Interviewer: What is the target?

Designer: A cupin domain-containing protein from Pseudomonadota, possibly one domain of a longer chain.

Interviewer: And the site?

Designer: Mostly loops, including the tail of the chain. Everything said here about structure and binding comes from computed predictions, not measurements.

Interviewer: The target sequence is: MSDPPDSKPLIATRKKMEAKTFQPPNLDWKVVDVRGTPMKEARVMNGEQGIYSAYYQLPKDTEIKPHKHVAWVQVMVVQGAMSVREGDAVALVRSGGCYFVPPGGQHYEKAIEDTLVLVTSPDP

The starting design, a 66-residue minibinder, is: MTFIEQVFADPGLRRRFRSHLEILRDLARERGNPEEYRLFVEMIAAVDAGDEARTQALYDEWQAVP

Predicted complex (target, then binder):
């Protein structure tokens, strides 16, 4: 199964689809400030079912300075690569990979190439 | 709008935030981290008092802890 095909829903009949689908090229992208760093954000879940979720575009070398959250955060690398550091531990997470930051975990992130991520959390 | 501003604007988010503070407080105690323990105890009290400004200040102080 390939990620590149246009993932427009195949359900284009009389039935209304209850599932929500999101395709990054079609989203409402806005420039936001993330800890002093501008990047594009497209929010897809805004508290529905207790879930906040947004896509972010991080140009190569974008850094997100050390920070922490009161809630868990999960990040999926849709395209590109993220370097994730927690203390002395460093991991490189590439397209199709995911990382989970527990509550209170201080971490630093850097986009190693132009990167698209999906971030999900119970907090905005 | 800051995260803390959003917390105080949304009762559901405020309740969840408070619950997360309790978890972090208990973890700080378990790990013997008195500075974080104090911060979370005081943040919970500020949330319960509806004191957004104090909550924001304590949150910022916590963010600065290495």
């Amino acid at each position: 199964m390939s990620d590149p095909p246009d993932s427009k829903p195949l359900i284009a009949t009389r039935k209304k689809m209850e599932a929500k689908t999101f395709q990054p090229p079609n989203l409402d992208w806005k420039v936001v400030d993330v800890r002093g760093t501008p990047m594009k954000e497209a929010r897809v879940m805004n508290g529905e079912q207790g879930i906040y979720s947004a896509y972010y575009q991080l140009p190569k070398d974008t850094e997100i300075k050390p920070h922490k959250h009161v809630a868990w955060v999960q990040v999926m690398v849709v395209q590109g690569a993220m370097s994730v550091r927690e203390g002395d531990a460093v991991a490189l997470v590439r397209s199709g990979g995911c990382y989970f930051v527990p509550p209170g975990g201080q971490h630093y992130e850097k986009a190693i190439e132009d990167t698209l991520v999906l971030v999900t959390s119970p907090d905005p | 709008m800051t995260f803390i501003e959003q917390v105080f604007a949304d009762p559901g988010l405020r309740r969840r935030f408070r619950s997360h503070l309790e978890i972090l407080r208990d973890l700080a105690r378990e790990r013997g981290n008195p500075e974080e323990y104090r911060l979370f105890v005081e943040m919970i009290a500020a949330v319960d008092a509806g004191d957004e400004a104090r909550t924001q200040a304590l949150y910022d102080e916590w963010q600065a802890v290495p």

How do they meet?

Designer: The binder's Phe3, Phe17, His20, Leu24 and Trp62 gather around target Val70. Binder Phe3, Gln6 and Leu13 meet the target's tail, while Glu36, Trp62, Gln63 and Val65 engage target Lys68. Each candidate is built on and compared with the incumbent, the best design so far, and its substitutions are kept only if it does better.

Interviewer: What happens with His20Tyr in helix 2 and Pro34Ala in helix 3?

Designer: The pair is predicted to bind better and becomes the incumbent. His20 touches target Val70, Ala71 and Pro122. The larger tyrosine keeps those, reaches Pro103 and Trp72, and hydrogen-bonds to Trp72. Position 34 makes no lasting contact either way, though alanine generally suits helices better. Neither substitution can take sole credit.

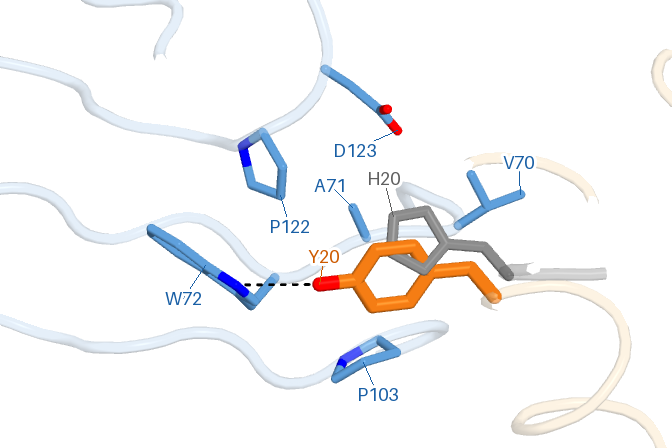
His20Tyr near target Val70, Trp72 and Pro122, with the old side chain gray, the new one orange and target residues blue. The close-ups each come from a single predicted structure, whose polar contacts are dashed; the text goes by what most predictions agree on, which may be fewer bonds.

Interviewer: And Phe17Trp in helix 2, with Pro66Arg at the binder's end?

Designer: Computed binding goes down sharply. Phe17 rests against target Val70 and Pro66 grazes Gln106, but the candidate cannot be placed reliably. Tryptophan may crowd Val70, or arginine may be unwelcome near Lys68.

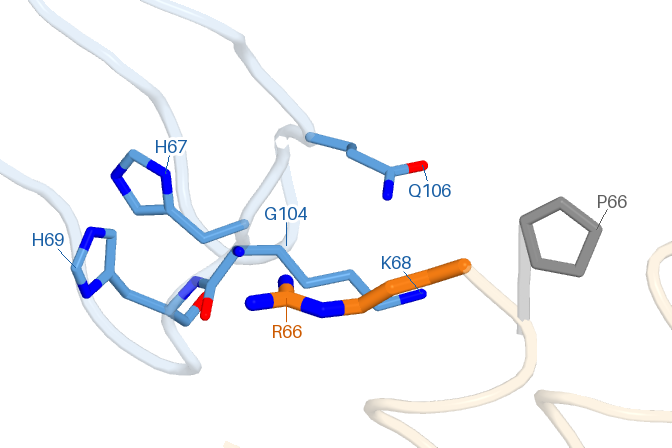
Pro66Arg laid onto the earlier design's pose, near target Lys68 and Gln106.

Interviewer: What about Tyr20Ser?

Designer: It is favored by the calculation and is carried forward. Serine gives up all of tyrosine's contacts except target Val70. However, binder Arg16 gains a salt bridge to target Asp123, and Val65 a backbone hydrogen bond to Gln106. A small side chain may let helix 2 settle better against the target's tail.

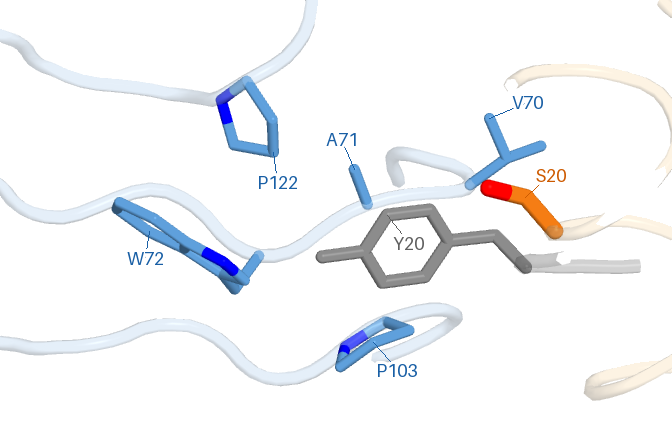
Tyr20Ser beside target Val70, Trp72 and Pro122.

Interviewer: How do Phe3Tyr in helix 1 and Arg16Lys in helix 2 fare?

Designer: Computed binding is essentially level, so the incumbent stays. Tyrosine keeps contact with target Asp123 and hydrogen-bonds to it, but leaves Val70 and Pro124. Lysine replaces arginine's salt bridge and Pro122 packing with a hydrogen bond to the Pro122 backbone. Binder Gln6 also loses Pro124. The new bonds may offset the losses.

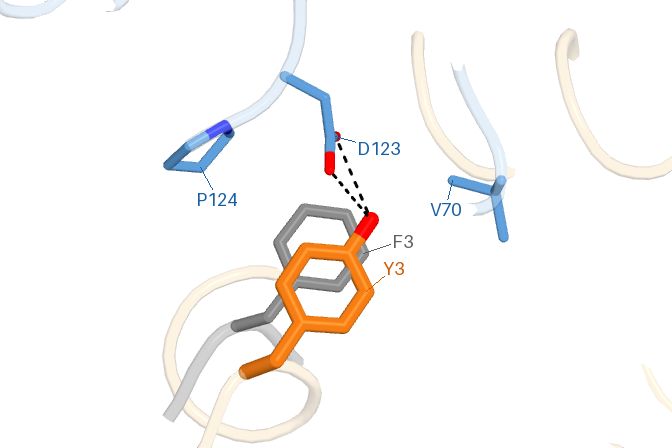
Phe3Tyr with target Val70, Asp123 and Pro124.

Interviewer: And Phe3Val?

Designer: That is predicted to destabilize the complex severely. Phenylalanine spans target Val70, Asp123 and Pro124, whereas valine only brushes the latter two. Binder Arg16 also loses Pro122 and Asp123. Valine is hydrophobic but apparently too short.

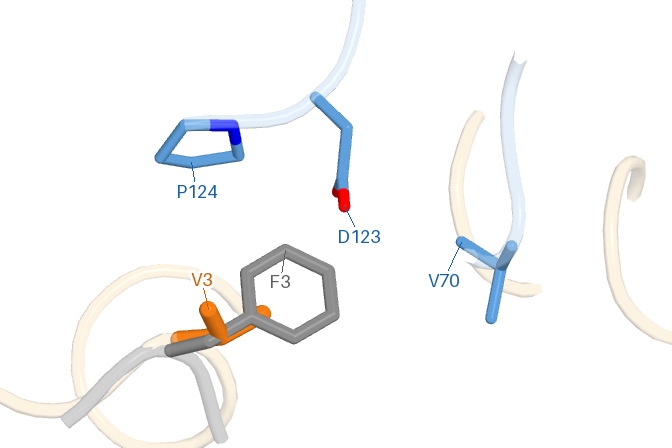
Phe3Val with target Val70, Asp123 and Pro124.

Interviewer: What of Leu21Trp in helix 2 with Trp62Glu in helix 4?

Designer: The calculation strongly disfavors them. Leu21 only skims target Val70, but Trp62 lies across Lys68, His69, Val70 and Gly104, with a backbone hydrogen bond to Lys68. No dependable arrangement emerges afterward. Glutamate probably cannot replace that broad ring, though added bulk at 21 could also contribute.

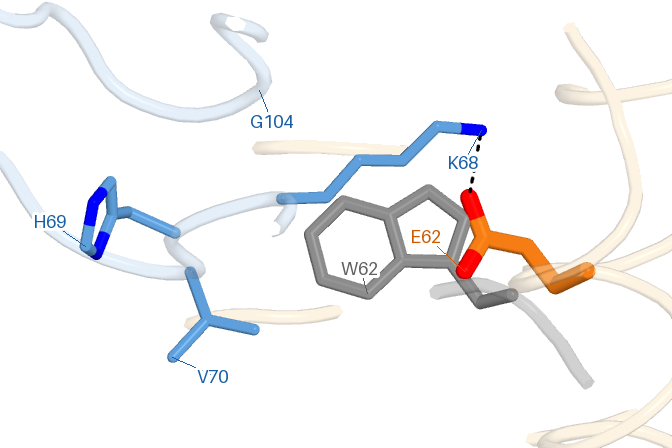
Trp62Glu with target Lys68, His69, Val70 and Gly104.

Interviewer: Take Phe3Leu and Gln6Phe, both in helix 1.

Designer: This candidate is predicted to bind far worse. Both original residues touch target Pro124, and their replacements leave the binder's position uncertain. A ring at 6 seemingly cannot make up for losing the one at 3, or causes trouble of its own.

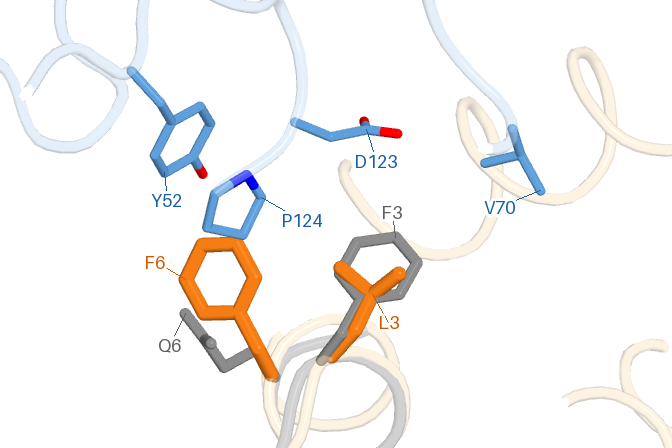
Phe3Leu and Gln6Phe laid onto the earlier design's pose, near target Tyr52, Val70 and Pro124.

Interviewer: What does Phe3Ala do?

Designer: Computed binding drops steeply. Alanine keeps none of the ring's contacts, and binder Arg16 again loses target Pro122 and Asp123. Binder Leu13 picks up Tyr52, without rescuing the result. As with valine, shrinking position 3 seems to unsettle neighboring contacts.

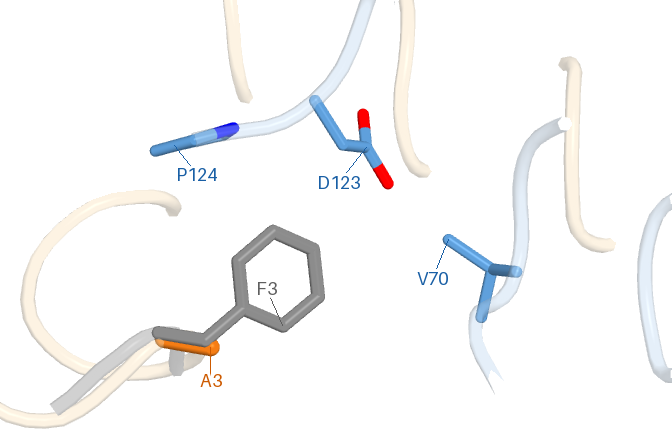
Phe3Ala with target Val70, Asp123 and Pro124.

Interviewer: And Gln6Leu with Arg16Ile?

Designer: Together they are predicted to destabilize the complex greatly. Gln6 contacts target Pro124, while Arg16 lies against Pro122 and pairs with Asp123. The candidate has no trustworthy placement. Isoleucine cannot form that salt bridge, a plausible cause, but this pair does not separate the two effects.

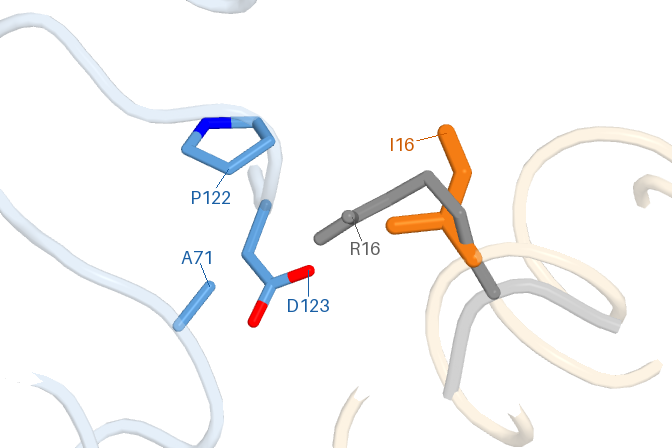
Arg16Ile near target Ala71, Pro122 and Asp123.

Interviewer: What about Val65Pro, in the binder's terminal loop?

Designer: It is predicted to bind worse. Val65 makes backbone hydrogen bonds to target Lys68 and Gln106, and proline holds neither. Proline lacks an amide hydrogen and restricts the backbone, either of which could explain the loss.

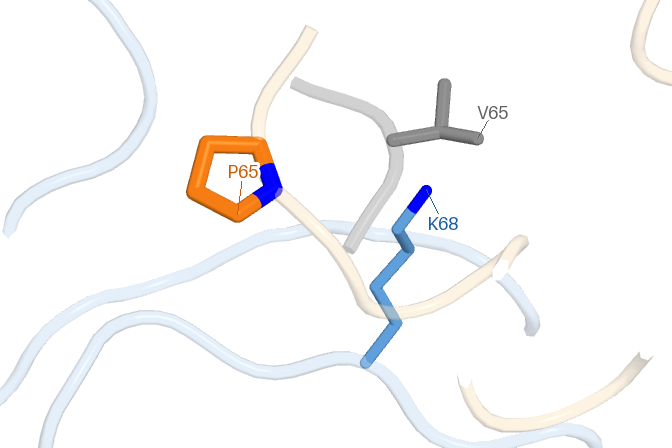
Val65Pro beside target Lys68.

Interviewer: And Leu13Ala in helix 2?

Designer: The calculation disfavors it heavily. Leucine sits against target Pro124, whereas alanine merely grazes Tyr52. Binder Arg16 loses Pro122 and Asp123, and Val65 its bond to Gln106. Leucine's bulk probably helps seat the binder on the target's tail.

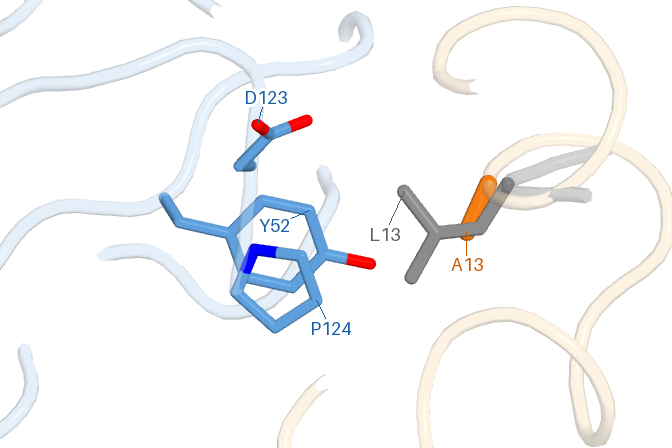
Leu13Ala with target Tyr52, Asp123 and Pro124.

Interviewer: How about Leu13Gln with Gln63Ser in helix 4?

Designer: Computed binding goes far down, and the model cannot settle on a position for the binder. Glutamine puts a polar group where leucine meets target Pro124, and serine may be too short for Gln63's hydrogen bond to the Lys68 backbone. Either could be responsible.

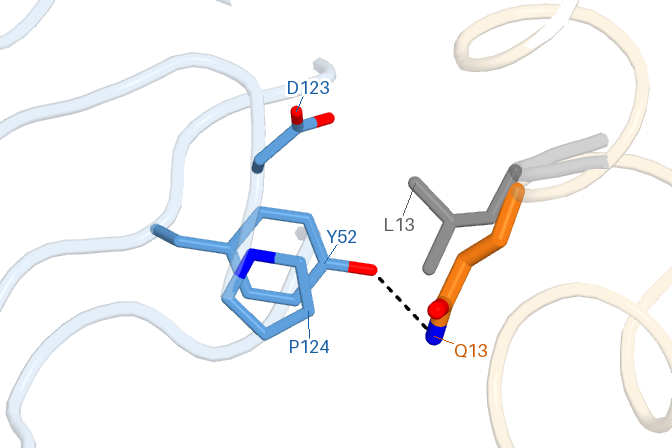
Leu13Gln with target Tyr52, Asp123 and Pro124.

Interviewer: What does Arg16Ile do alone?

Designer: It is predicted to bind much worse, again with no reliable placement. So it suffices for a large loss without Gln6Leu. Short, branched and uncharged, isoleucine presumably cannot match arginine's reach along target Pro122 to Asp123.

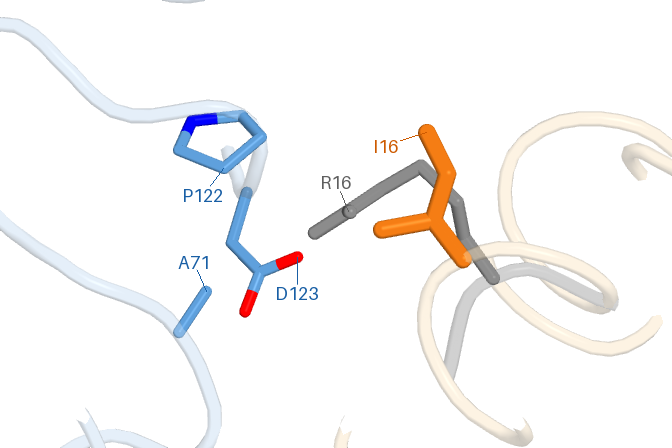
Arg16Ile alone, near target Ala71, Pro122 and Asp123.

Interviewer: And Leu24Glu in helix 2?

Designer: A large destabilization of the complex is predicted. Leucine touches target Val70 and Pro103, while glutamate keeps only Pro103. Binder Phe3 also loses Val70, and Trp62 loses Gly104. A charge is probably costly against this nonpolar patch.

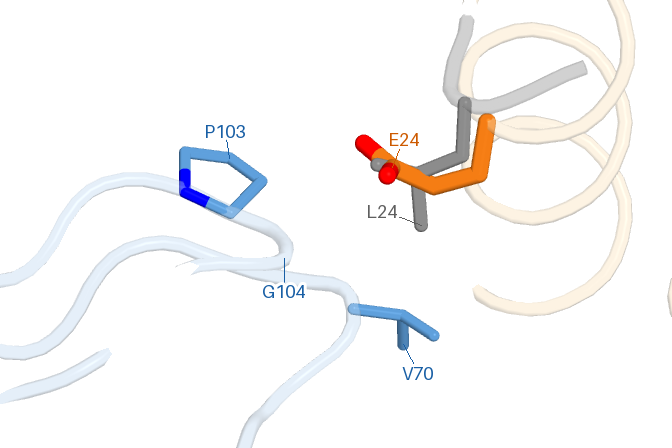
Leu24Glu with target Val70, Pro103 and Gly104.

Interviewer: What about Arg16Tyr?

Designer: It is strongly disfavored by the calculation. Arginine's contacts with target Pro122 and Asp123 give way to an unresolved interface. Tyrosine is large and can hydrogen-bond, but it is rigid and neutral. Only lysine has been tolerated here, alongside Phe3Tyr, suggesting a need for a flexible, positive side chain.

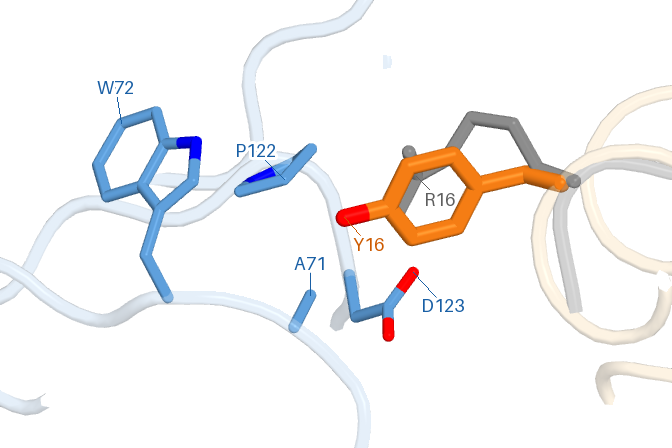
Arg16Tyr laid onto the earlier design's pose, near target Trp72, Pro122 and Asp123.

Interviewer: And Gln6Arg with Leu24Lys?

Designer: The pair is predicted to bind far worse, with no convincing fit. Positive charges replace the residue touching target Pro124 and the one covering Val70 and Pro103. Lysine may suit that patch as poorly as glutamate, but Arg6 could share the blame.

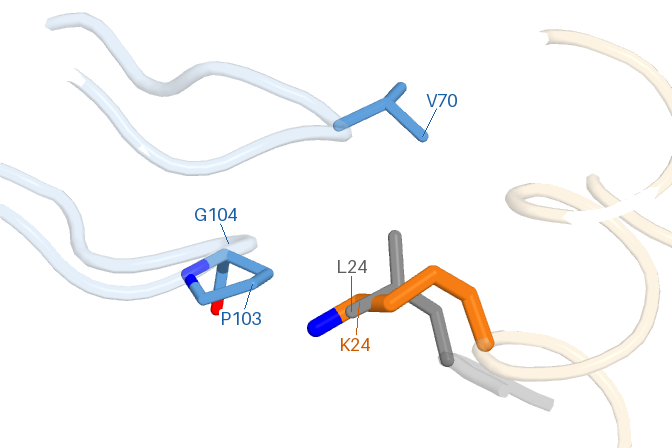
Leu24Lys with target Val70, Pro103 and Gly104.

Interviewer: What happens with Ile23Gly in helix 2?

Designer: It is predicted to stabilize the complex, and this candidate becomes the incumbent. Neither residue makes lasting contact with the target, and binder Val65 loses its bond to target Gln106. The contacts do not explain the gain, and glycine ordinarily weakens helices.

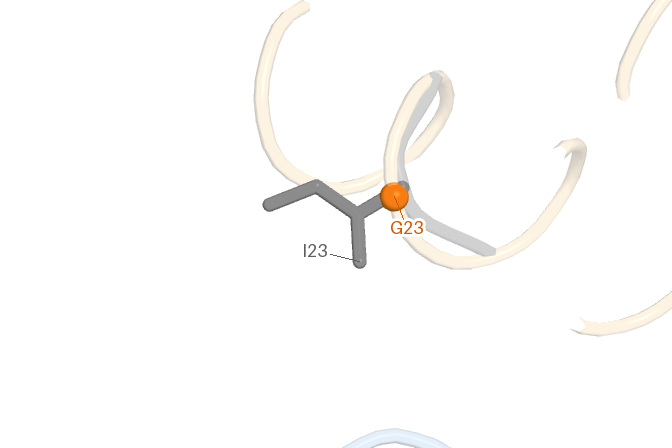
Ile23Gly, with no target residue close enough to be drawn.

Interviewer: And Val65Leu?

Designer: Computed binding hardly moves, so valine stays. Leucine retains the backbone hydrogen bond to target Lys68, which fits a position that works through its main chain. Binder Glu36 loses its salt bridge to Lys68 at no evident net cost.

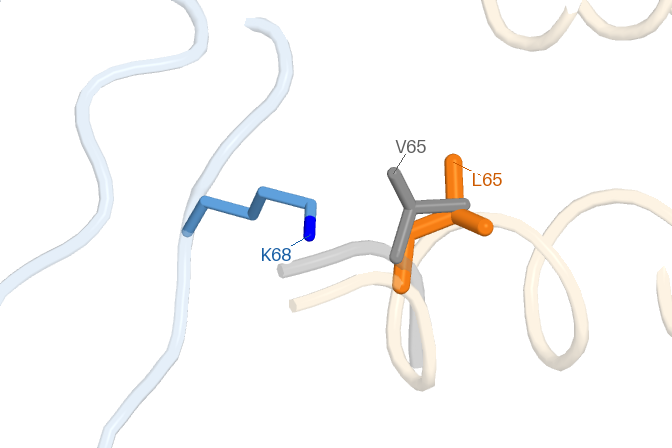
Val65Leu beside target Lys68.

Interviewer: What about Ser20Tyr on this incumbent?

Designer: Computed binding goes down. Serine touches only target Val70. Tyrosine regains Ala71, Trp72, Pro103 and Pro122, including the Trp72 hydrogen bond, but binder Arg16 loses its salt bridge to Asp123. That mirrors Tyr20Ser, suggesting that the ring's extra contacts come at Arg16's expense.

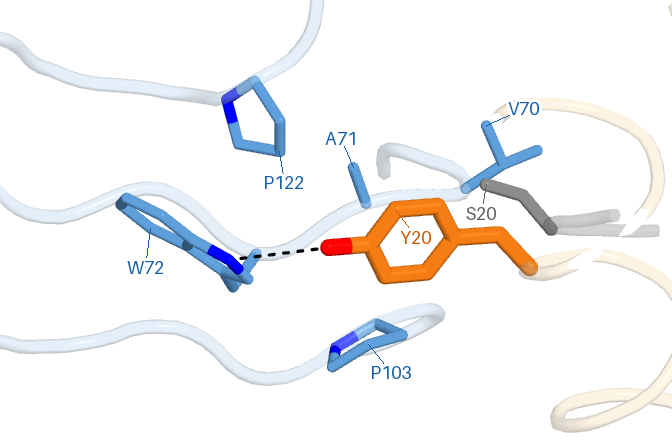
Ser20Tyr beside target Val70, Trp72 and Pro122.

Interviewer: Which design is best overall?

Designer: The one carrying His20Ser, Ile23Gly and Pro34Ala. It is predicted to bind far better than the start, with a confidently modelled interface.

Its sequence is: MTFIEQVFADPGLRRRFRSSLEGLRDLARERGNAEEYRLFVEMIAAVDAGDEARTQALYDEWQAVP

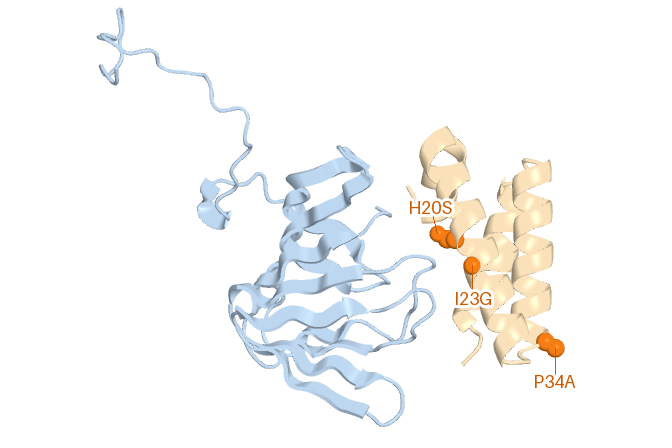
The whole final complex, target pale blue and binder pale orange, with side chains that differ from the start as orange spheres.

Interviewer: What does this target want from a binder?

Designer: The predictions favor nonpolar cover for target Val70, Pro103 and Pro124: an aromatic ring at binder position 3 and leucines at 13 and 24. Phe17 and Trp62 complete that cover, though neither is tested alone. They favor a long, positive side chain at 16, where arginine reaches target Asp123 and hydrogen-bonds to the Pro122 backbone, and small serine over tyrosine at 20. Target Lys68 is held by hydrogen bonds from binder Trp62, Gln63 and Val65, while the Glu36 salt bridge looks less important. The predictions argue against shrinking 3 or 13, putting a charge at 24, using isoleucine or tyrosine at 16, and placing proline at 65.